The target was an SRPBCC family protein from Alphaproteobacteria.

Target sequence: MPSVEFNDVIDSDADHAWNVLKKFGEISKWHSDIAESRIDNELPDGMVGCVRKLILGDGGIIVERLLATDDVRRSLTYRFEEAPLPLDNYTLTVAVTPLTRERGSFIRWSATFDLREPDPEGKYEKLMQGLIIGGSDSLQAYLRQSR

Starting binder sequence: SAEEEDAELEREYKAMEEREVAKIIEESKETSSGKEIEEKVFTFRLEMRFELGAILRARARARAAQ

The predicted pose of the binder on its target:
């Protein structure tokens, strides 16, 4: 089972970053690859089981279900319900933790997924890690602009 | 300027991407399902985005080293 992980130090307070991340249906406000996002199954945003529909700038569609959210740990987990990728069971967790003696936060992204066909060169691990890094960079850019 | 060079590269990559996407669709339409074609196109677009990103980062590093 492939897994990817990306850890970074971001130039934002942990609660501020979490308040942006936890608004599950509002990801298009900060993620530069996402043109439109909304909660698509009539549940309140942030309720476990809510589903967001994402329309990417290139027209791709991804549908994601929230599996867990934890305001104390500043963490959420979601999975793909639908994506134009030949993989199954994509599940991602993001968490933000305050730094002890300085301004800023530690952010950790981790994901696992299954491949439908052999991938001996690790192409999909690299692609999914690239998506995670790009999203994390978009988040940091957004947080630097907002107060 | 650096910004004009990067913008030109971005336009070149976008044009190449759309030409290659059209080829993928044409070459696959008799042998692949619509879902399989969608996956090939999306995967290709991701590959192009990351290749372009790597080039732009390498240019930025080279400029900073001067």
């Amino acid at each position: 089972m492939p897994s990817v992980e990306f850890n970074d130090v971001i130039d934002s307070d942990a609660d501020h970053a979490w308040n942006v991340l936890k608004k599950f249906g509002e990801i298009s406000k900060w993620h530069s690859d996402i043109a439109e996002s909304r909660i698509d199954n009539e549940l309140p945003d942030g309720m476990v089981g809510c589903v967001r529909k994402l329309i990417l700038g290139d027209g791709g569609i991804i549908v994601e279900r929230l599996l867990a959210t934890d305001d104390v740990r500043r963490s959420l987990t979601y999975r793909f319900e639908e994506a134009p990728l030949p993989l199954d069971n994509y599940t991602l967790t993001v968490a933000v933790t305050p730094l002890t003696r300085e301004r800023g936060s530690f952010i950790r992204w981790s994901a696992t997924f299954d491949l439908r066909e052999p991938d001996p060169e690790g192409k999909y691990e690299k692609l999914m890690q690239g998506l995670i890094i790009g999203g994390s960079d978009s988040l940091q850019a957004y947080l630097r602009q907002s107060r | 300027s650096a910004e004009e060079e990067d913008a030109e590269l971005e336009r070149e990559y976008k044009a190449m991407e759309e030409r290659e996407v059209a080829k993928i669709i044409e070459e696959s339409k008799e042998t692949s399902s619509g879902k399989e074609i969608e996956e090939k196109v999306f995967t290709f677009r991701l590959e192009m985005r990351f290749e372009l990103g790597a080039i732009l980062r390498a240019r930025a590093r080279a400029r900073a080293a001067q």

All structures and effects on binding described here were predicted by computation, and none was measured.

## Mutant 1: E47A

E47, on the binder's second helix, formed a salt bridge with the target's K123. Replacing it with alanine had an essentially neutral predicted effect, and the starting design remained the baseline. A47 only grazed the target's L127, while nearby hydrophobic contacts shifted. The salt bridge was apparently dispensable, as exposed ion pairs often are.

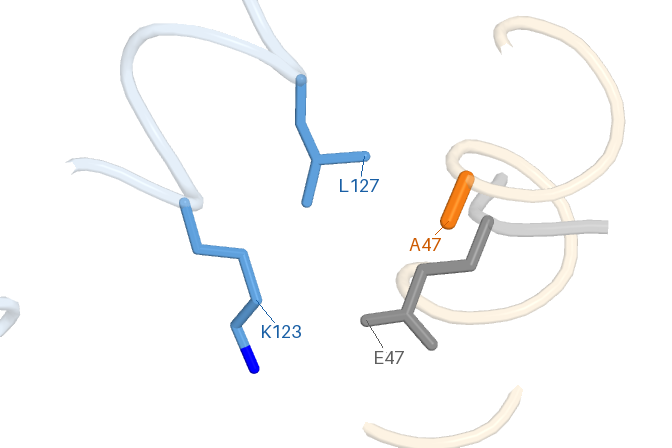
E47A near K123 and L127, with the old side chain in gray, the new one in orange and target residues in blue. Dashes in these pictures mark polar contacts in a single prediction; the text follows the consensus of the predictions, so the two can differ.

## Mutant 2: E39R

The binder's E39, also on helix 2, lay against the target's P84–L85–P86 loop and paired with its R116. The predicted effect of reversing this charge was strongly negative. No reliable binding pose emerged, plausibly because an attraction to R116 had become a repulsion.

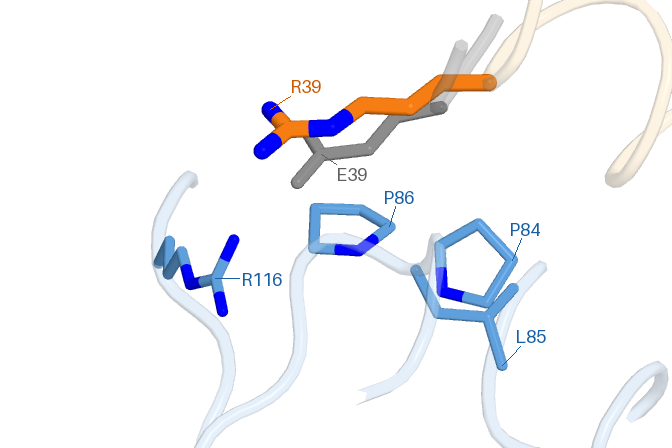
E39R beside the target's P84, L85, P86 and R116.

## Mutant 3: L46A

L46, midway along the binder's second helix, rested on the target's L131. Shortening it to alanine had a negative predicted effect, and the binder could no longer be placed with confidence. A methyl group was probably too small to maintain this hydrophobic contact.

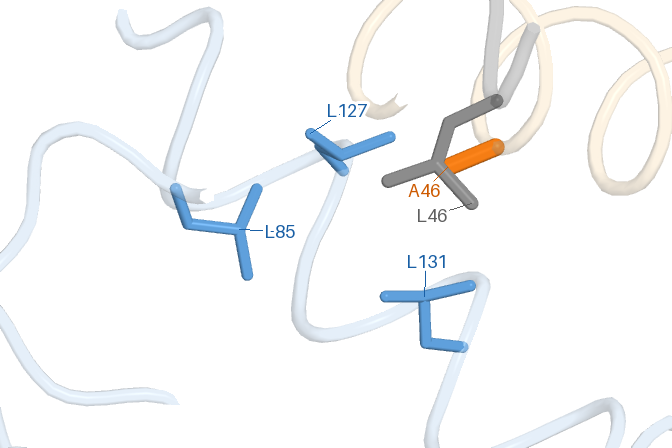
L46A with the target's L85, L127 and L131.

## Mutant 4: M48T

M48 sat on helix 2 of the binder with no consistent target contact. With threonine here, the predicted effect was positive, and the mutant became the baseline. T48 did not engage the target either, but the binder's T43 gained a hydrogen bond to the target's Y124, while its R49 lost a salt bridge to the target's D58. The benefit was presumably indirect, perhaps a small change in how the helix sat.

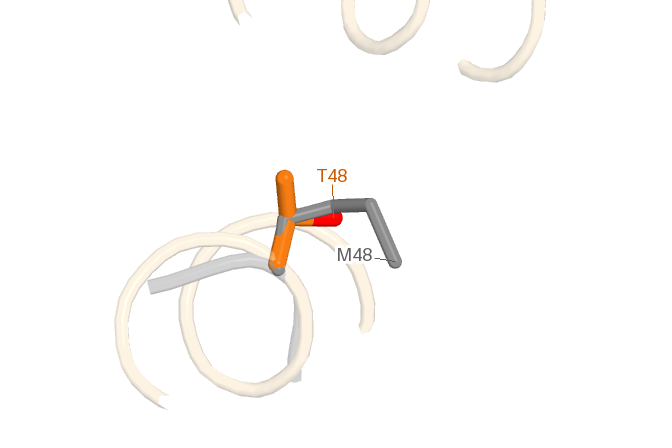
M48T, with no target residue near enough to be shown.

## Mutant 5: F42M/F50V

Both of these binder phenylalanines faced the target from helix 2: F42 touched L56, P84 and L85, and F50 touched L127, G130 and L131. Together the mutations had a large positive predicted effect, and both joined M48T in the baseline.

M42 retained the target's P84, and V50 its G130 and L131. The binder's L46 now reached the target's L85, and its R57 formed a salt bridge with the target's D137, although its E17 came near the like-charged D58 of the target. Smaller side chains may have let the helix settle more snugly, but the credit could not be divided between them.

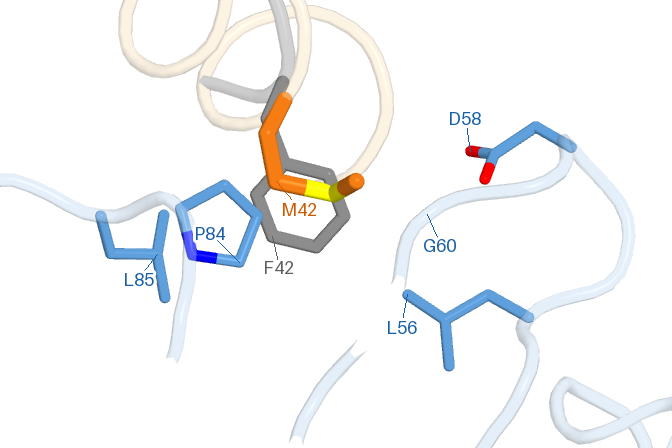
F42M among the target's L56, D58, G60, P84 and L85.

## Mutant 6: M42H

The binder's M42 leaned on the target's P84. Histidine in its place gave a strongly negative predicted effect, so methionine stayed. H42 still touched P84, but the binder's E38 lost that proline and its E39 lost the target's L85. A rigid, polar ring probably fitted this nonpolar patch less well than a flexible methionine.

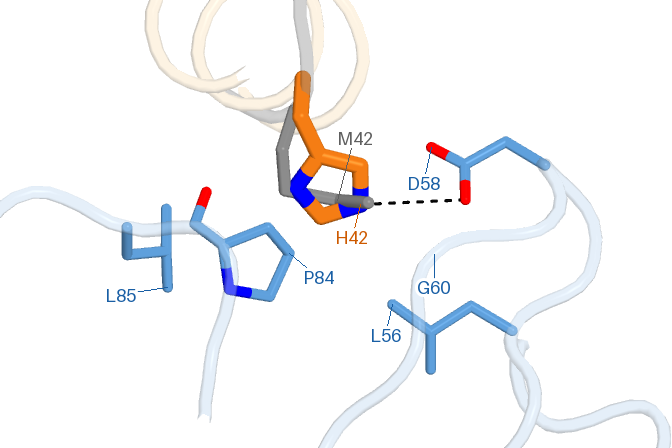
M42H with the target's L56, D58, G60, P84 and L85.

## Mutant 7: M42W/T43I

This mutant changed the binder's M42, on the target's P84, and its neighbor T43, which packed against and hydrogen-bonded to the target's Y124. The predicted effect was large and negative. W42 reached the target's L56 and G60 as well as P84, but I43 made only glancing contacts, and the binder's E38 and E39 lost contacts with the P84–P86 loop. Added bulk at either position may have pushed the helix away from that loop.

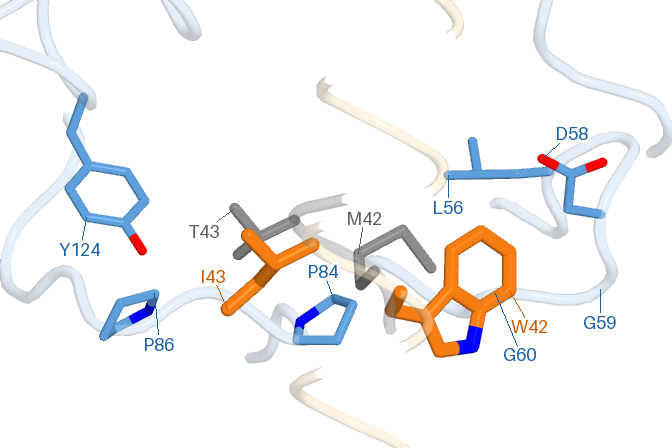
M42W/T43I near the target's L56, G60, P84, P86 and Y124.

## Mutant 8: E38L/R57N

At opposite ends of the binder's contact surface on helix 2, E38 touched the target's P84 and R57 paired with its D137. Changing both had a sharply negative predicted effect and left no dependable pose. Asparagine could not form a salt bridge, and leucine removed a negative charge, but either mutation could have been responsible.

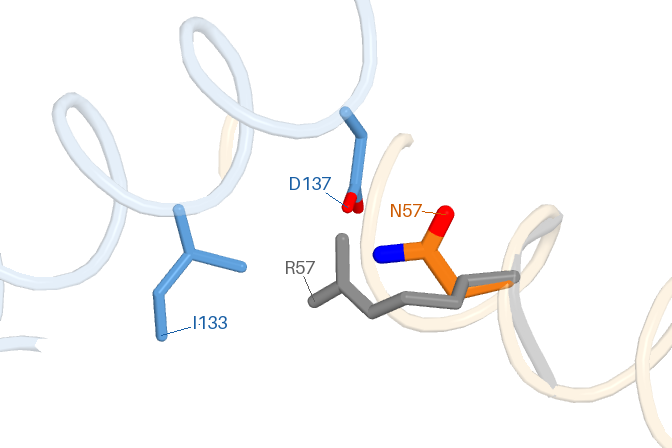
R57N beside the target's I133 and D137, with the mutant overlaid on the baseline pose.

## Mutant 9: E38I/R57K

The same binder residues, E38 on the target's P84 and R57 at its D137, became isoleucine and lysine. Here the predicted effect was strongly negative, again without a trustworthy pose. Because lysine preserved the positive charge, suspicion fell more on the loss of E38, though that mutation was not tested alone.

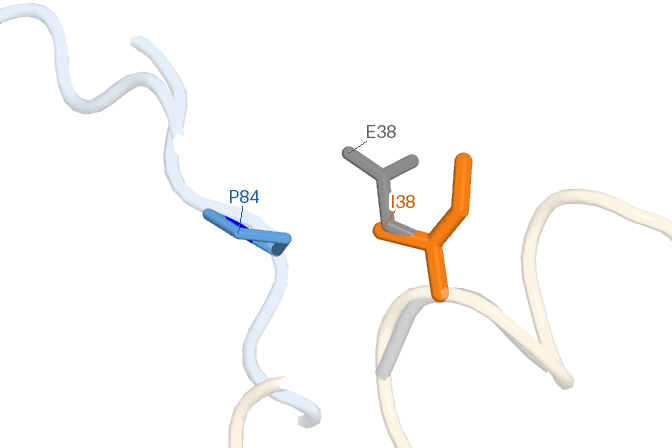
E38I beside the target's P84, with the mutant overlaid on the baseline pose.

## Mutant 10: E39Y/L46I

In the baseline, the binder's E39 contacted the target's P84–P86 loop and R116, while its L46 lay against the target's L85 and L131. The pair of mutations produced a large negative predicted effect.

Y39 kept the loop contacts but offered R116 a hydrogen bond in place of a salt bridge. I46 kept its partners and added the target's L127, while the binder's V50 lost L131. The missing charge was a plausible cause, consistent with E39R, though isoleucine's branching may also have disturbed the packing.

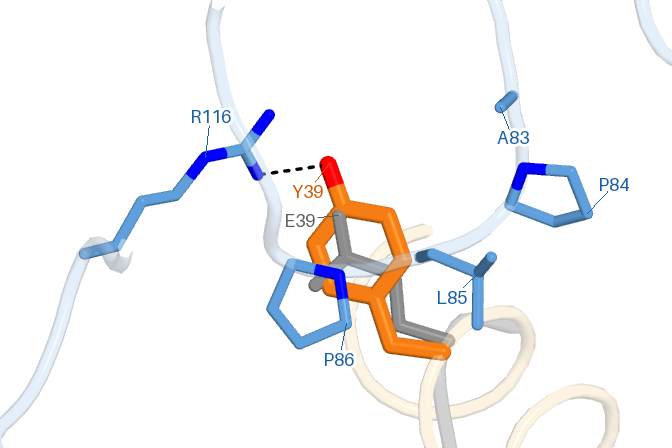
E39Y against the target's A83, P84, L85, P86 and R116.

## Mutant 11: M42Y/R57H

The binder's M42, touching the target's P84, became tyrosine, and its R57, paired with the target's D137, became histidine. The predicted effect proved strongly negative, and the binding pose was uncertain. Tyrosine put a ring back at position 42, and the mostly uncharged histidine was a poor partner for aspartate. Both may have contributed.

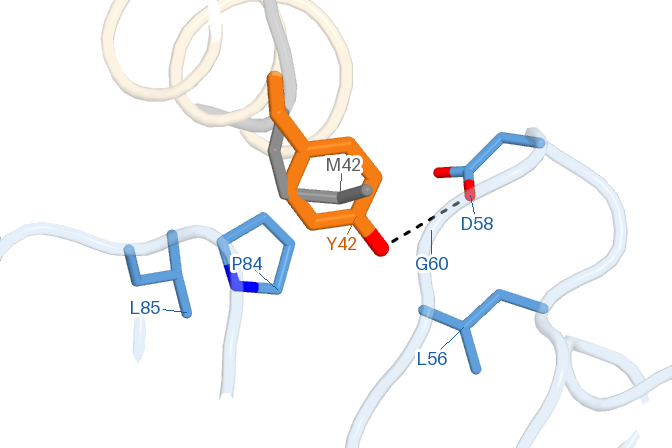
M42Y with the target's L56, D58, G60, P84 and L85.

## Mutant 12: Y13F/V50F

Y13, on the binder's first helix, had no regular target contact, whereas its V50 sat against the target's G130 and L131. This combination had a markedly negative predicted effect. F13 stayed out of the interface, F50 merely brushed the target's K126 and L127, and the binder lost its E38 contact with P84 and its R57 bridge to D137. The surface at G130 probably suited a compact side chain better, although Y13F could not be cleared.

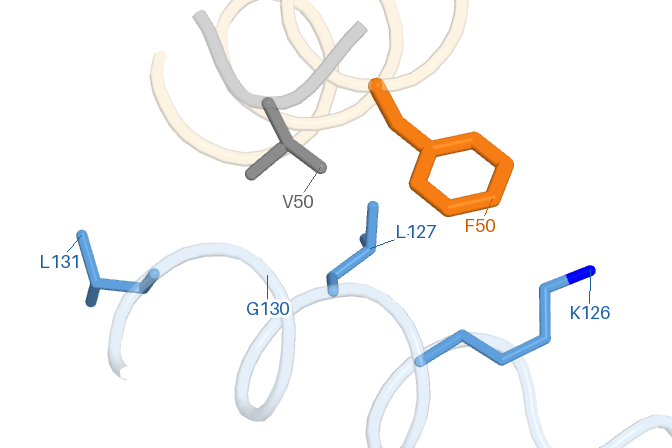
V50F near the target's K126, L127, G130 and L131.

## Mutant 13: R45L

R45, on the binder's second helix, lay against the target's D58. For leucine, the predicted effect was negative, and arginine was kept. L45 still touched D58, so the contacts alone did not explain the result. A positive charge may have been useful beside the aspartate even without a salt bridge.

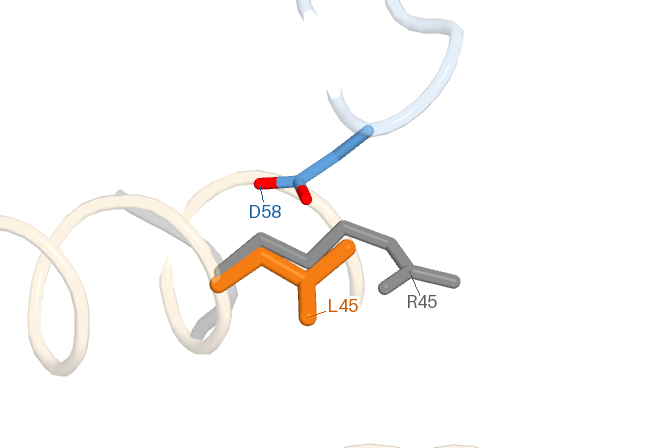
R45L next to the target's D58.

## Mutant 14: E38R/T43V

The binder's E38 rested on the target's P84, and its T43 was hydrogen-bonded to the target's Y124. Mutating them together had a strongly negative predicted effect. R38 made no lasting contact, while V43 packed against the target's P86 and Y124 without the hydrogen bond. Since valine remained engaged, the charge reversal at position 38 was the likelier cause.

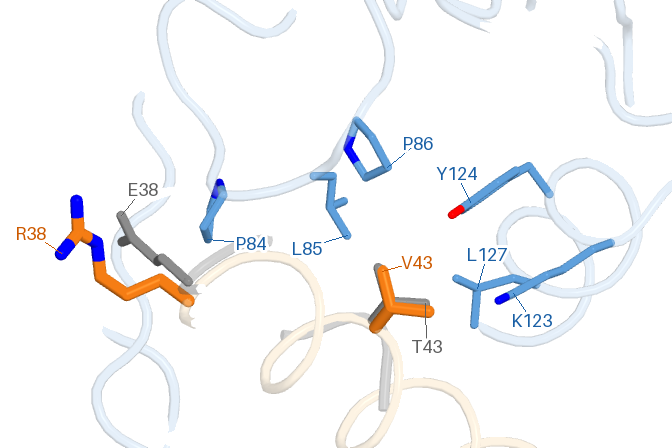
E38R/T43V with the target's P84, L85, P86, K123, Y124 and L127.

## Mutant 15: T43L/R45H

Here the binder's T43, against the target's Y124, and its R45, against the target's D58, were replaced. The predicted effect was negative by a wide margin. L43 and H45 kept those partners, but the hydrogen bond disappeared, and the binder's E38 and E39 lost contacts with the target's P84–P86 loop. A similar loss had accompanied T43I, hinting at limited room at position 43, though R45H also gave up a charge.

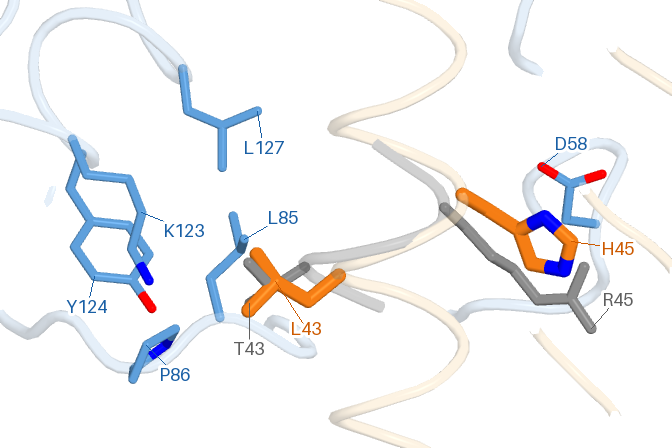
T43L/R45H near the target's D58, L85, P86 and Y124.

## Mutant 16: L46Q

The binder's L46 spanned the target's L85 and L131. Glutamine brought a negative predicted effect and was not retained. The binder adopted a different pose, in which Q46 had no stable target contact. A polar amide was presumably a poor match for these leucines; together with L46A, this suggested a need for both size and hydrophobicity.

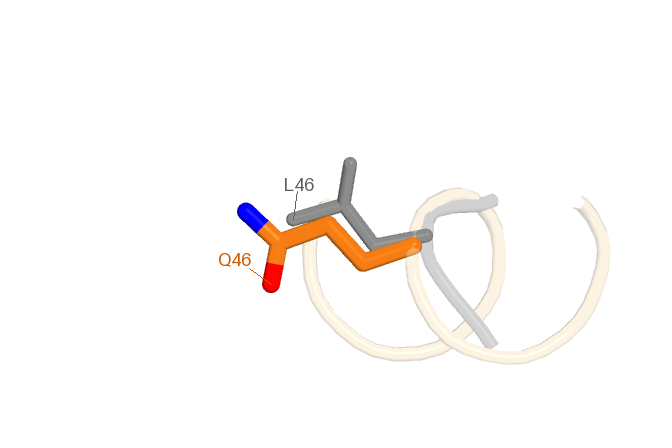
L46Q, with the baseline binder overlaid on the new pose and no target residue near enough to be shown.

## Mutant 17: T43V/R57K

The binder's T43 packed against and hydrogen-bonded to the target's Y124, and its R57 paired with the target's D137. With valine and lysine, the predicted effect was positive, and both entered the baseline.

V43 contacted the target's P86 as well as Y124, and K57 preserved the salt bridge. Valine, close to threonine in size, may have exchanged the hydrogen bond for better nonpolar packing, although neither mutation was isolated. Each had appeared earlier alongside a mutation of E38, which strengthened the case that losing this glutamate had harmed those mutants.

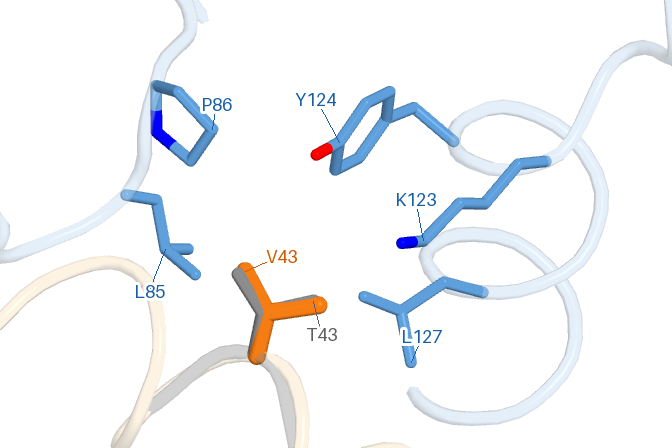
T43V among the target's L85, P86, K123, Y124 and L127.

## Mutant 18: E17I/K57L

E17, on the binder's first helix, lay near the like-charged D58 of the target, while the binder's K57 paired with the target's D137. Making both hydrophobic had a large negative predicted effect, and the baseline stood. Neither new residue held a target contact, and the binder's R49 lost a salt bridge to D58, which the baseline had regained. Any relief of repulsion seemed to be outweighed by the lost ion pairs.

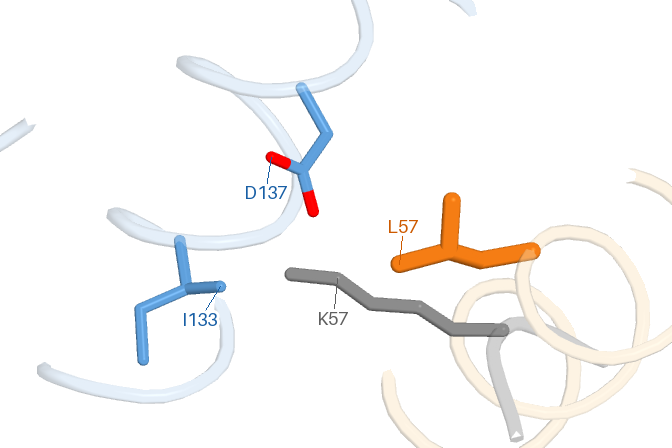
K57L beside the target's I133 and D137.

## The final design and the target's preferences

The best design was mutant 17, carrying F42M/T43V/M48T/F50V/R57K. Its modelled interface was confident, and the predicted effect relative to the start was strongly positive.

Final binder sequence: SAEEEDAELEREYKAMEEREVAKIIEESKETSSGKEIEEKVMVFRLETRVELGAILKARARARAAQ

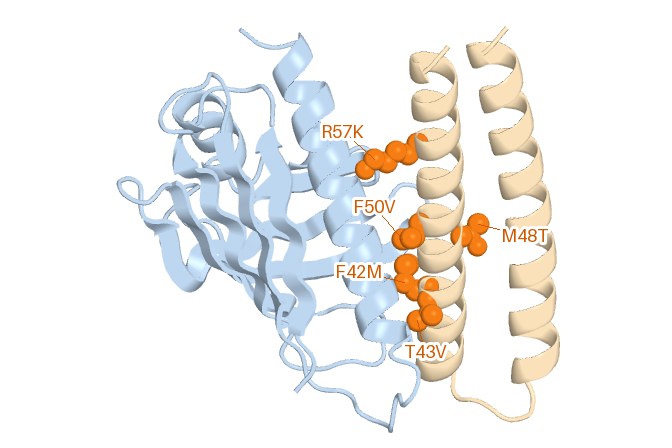
The final complex, with the target in pale blue, the binder in pale orange and the side chains changed from the start as orange spheres.

The predictions favored a single helical face with modestly sized hydrophobic residues at its center. On the binder, these were flexible M42 against the target's L56, P84 and L85, compact V43 against P86 and Y124, L46 against L85 and L131, and V50 against G130 and L131. Threonine was preferred to methionine at position 48, outside the interface.

Around this center, the predictions favored matched charges: the binder's E39 facing the target's R116, R45 beside D58, and lysine or arginine at position 57 facing D137. The binder's E38, on the target's P84, also appeared worth keeping, though it and position 57 were changed only in double mutants. The binder's R49 paired with the target's D33 and D58 but was never mutated, and the bridge from E47 to the target's K123 seemed optional.

The predictions argued against rings at binder positions 42 and 50, side chains larger than valine at 43, small or polar residues at 46, and removing or reversing the charges at 38, 39, 45 and 57.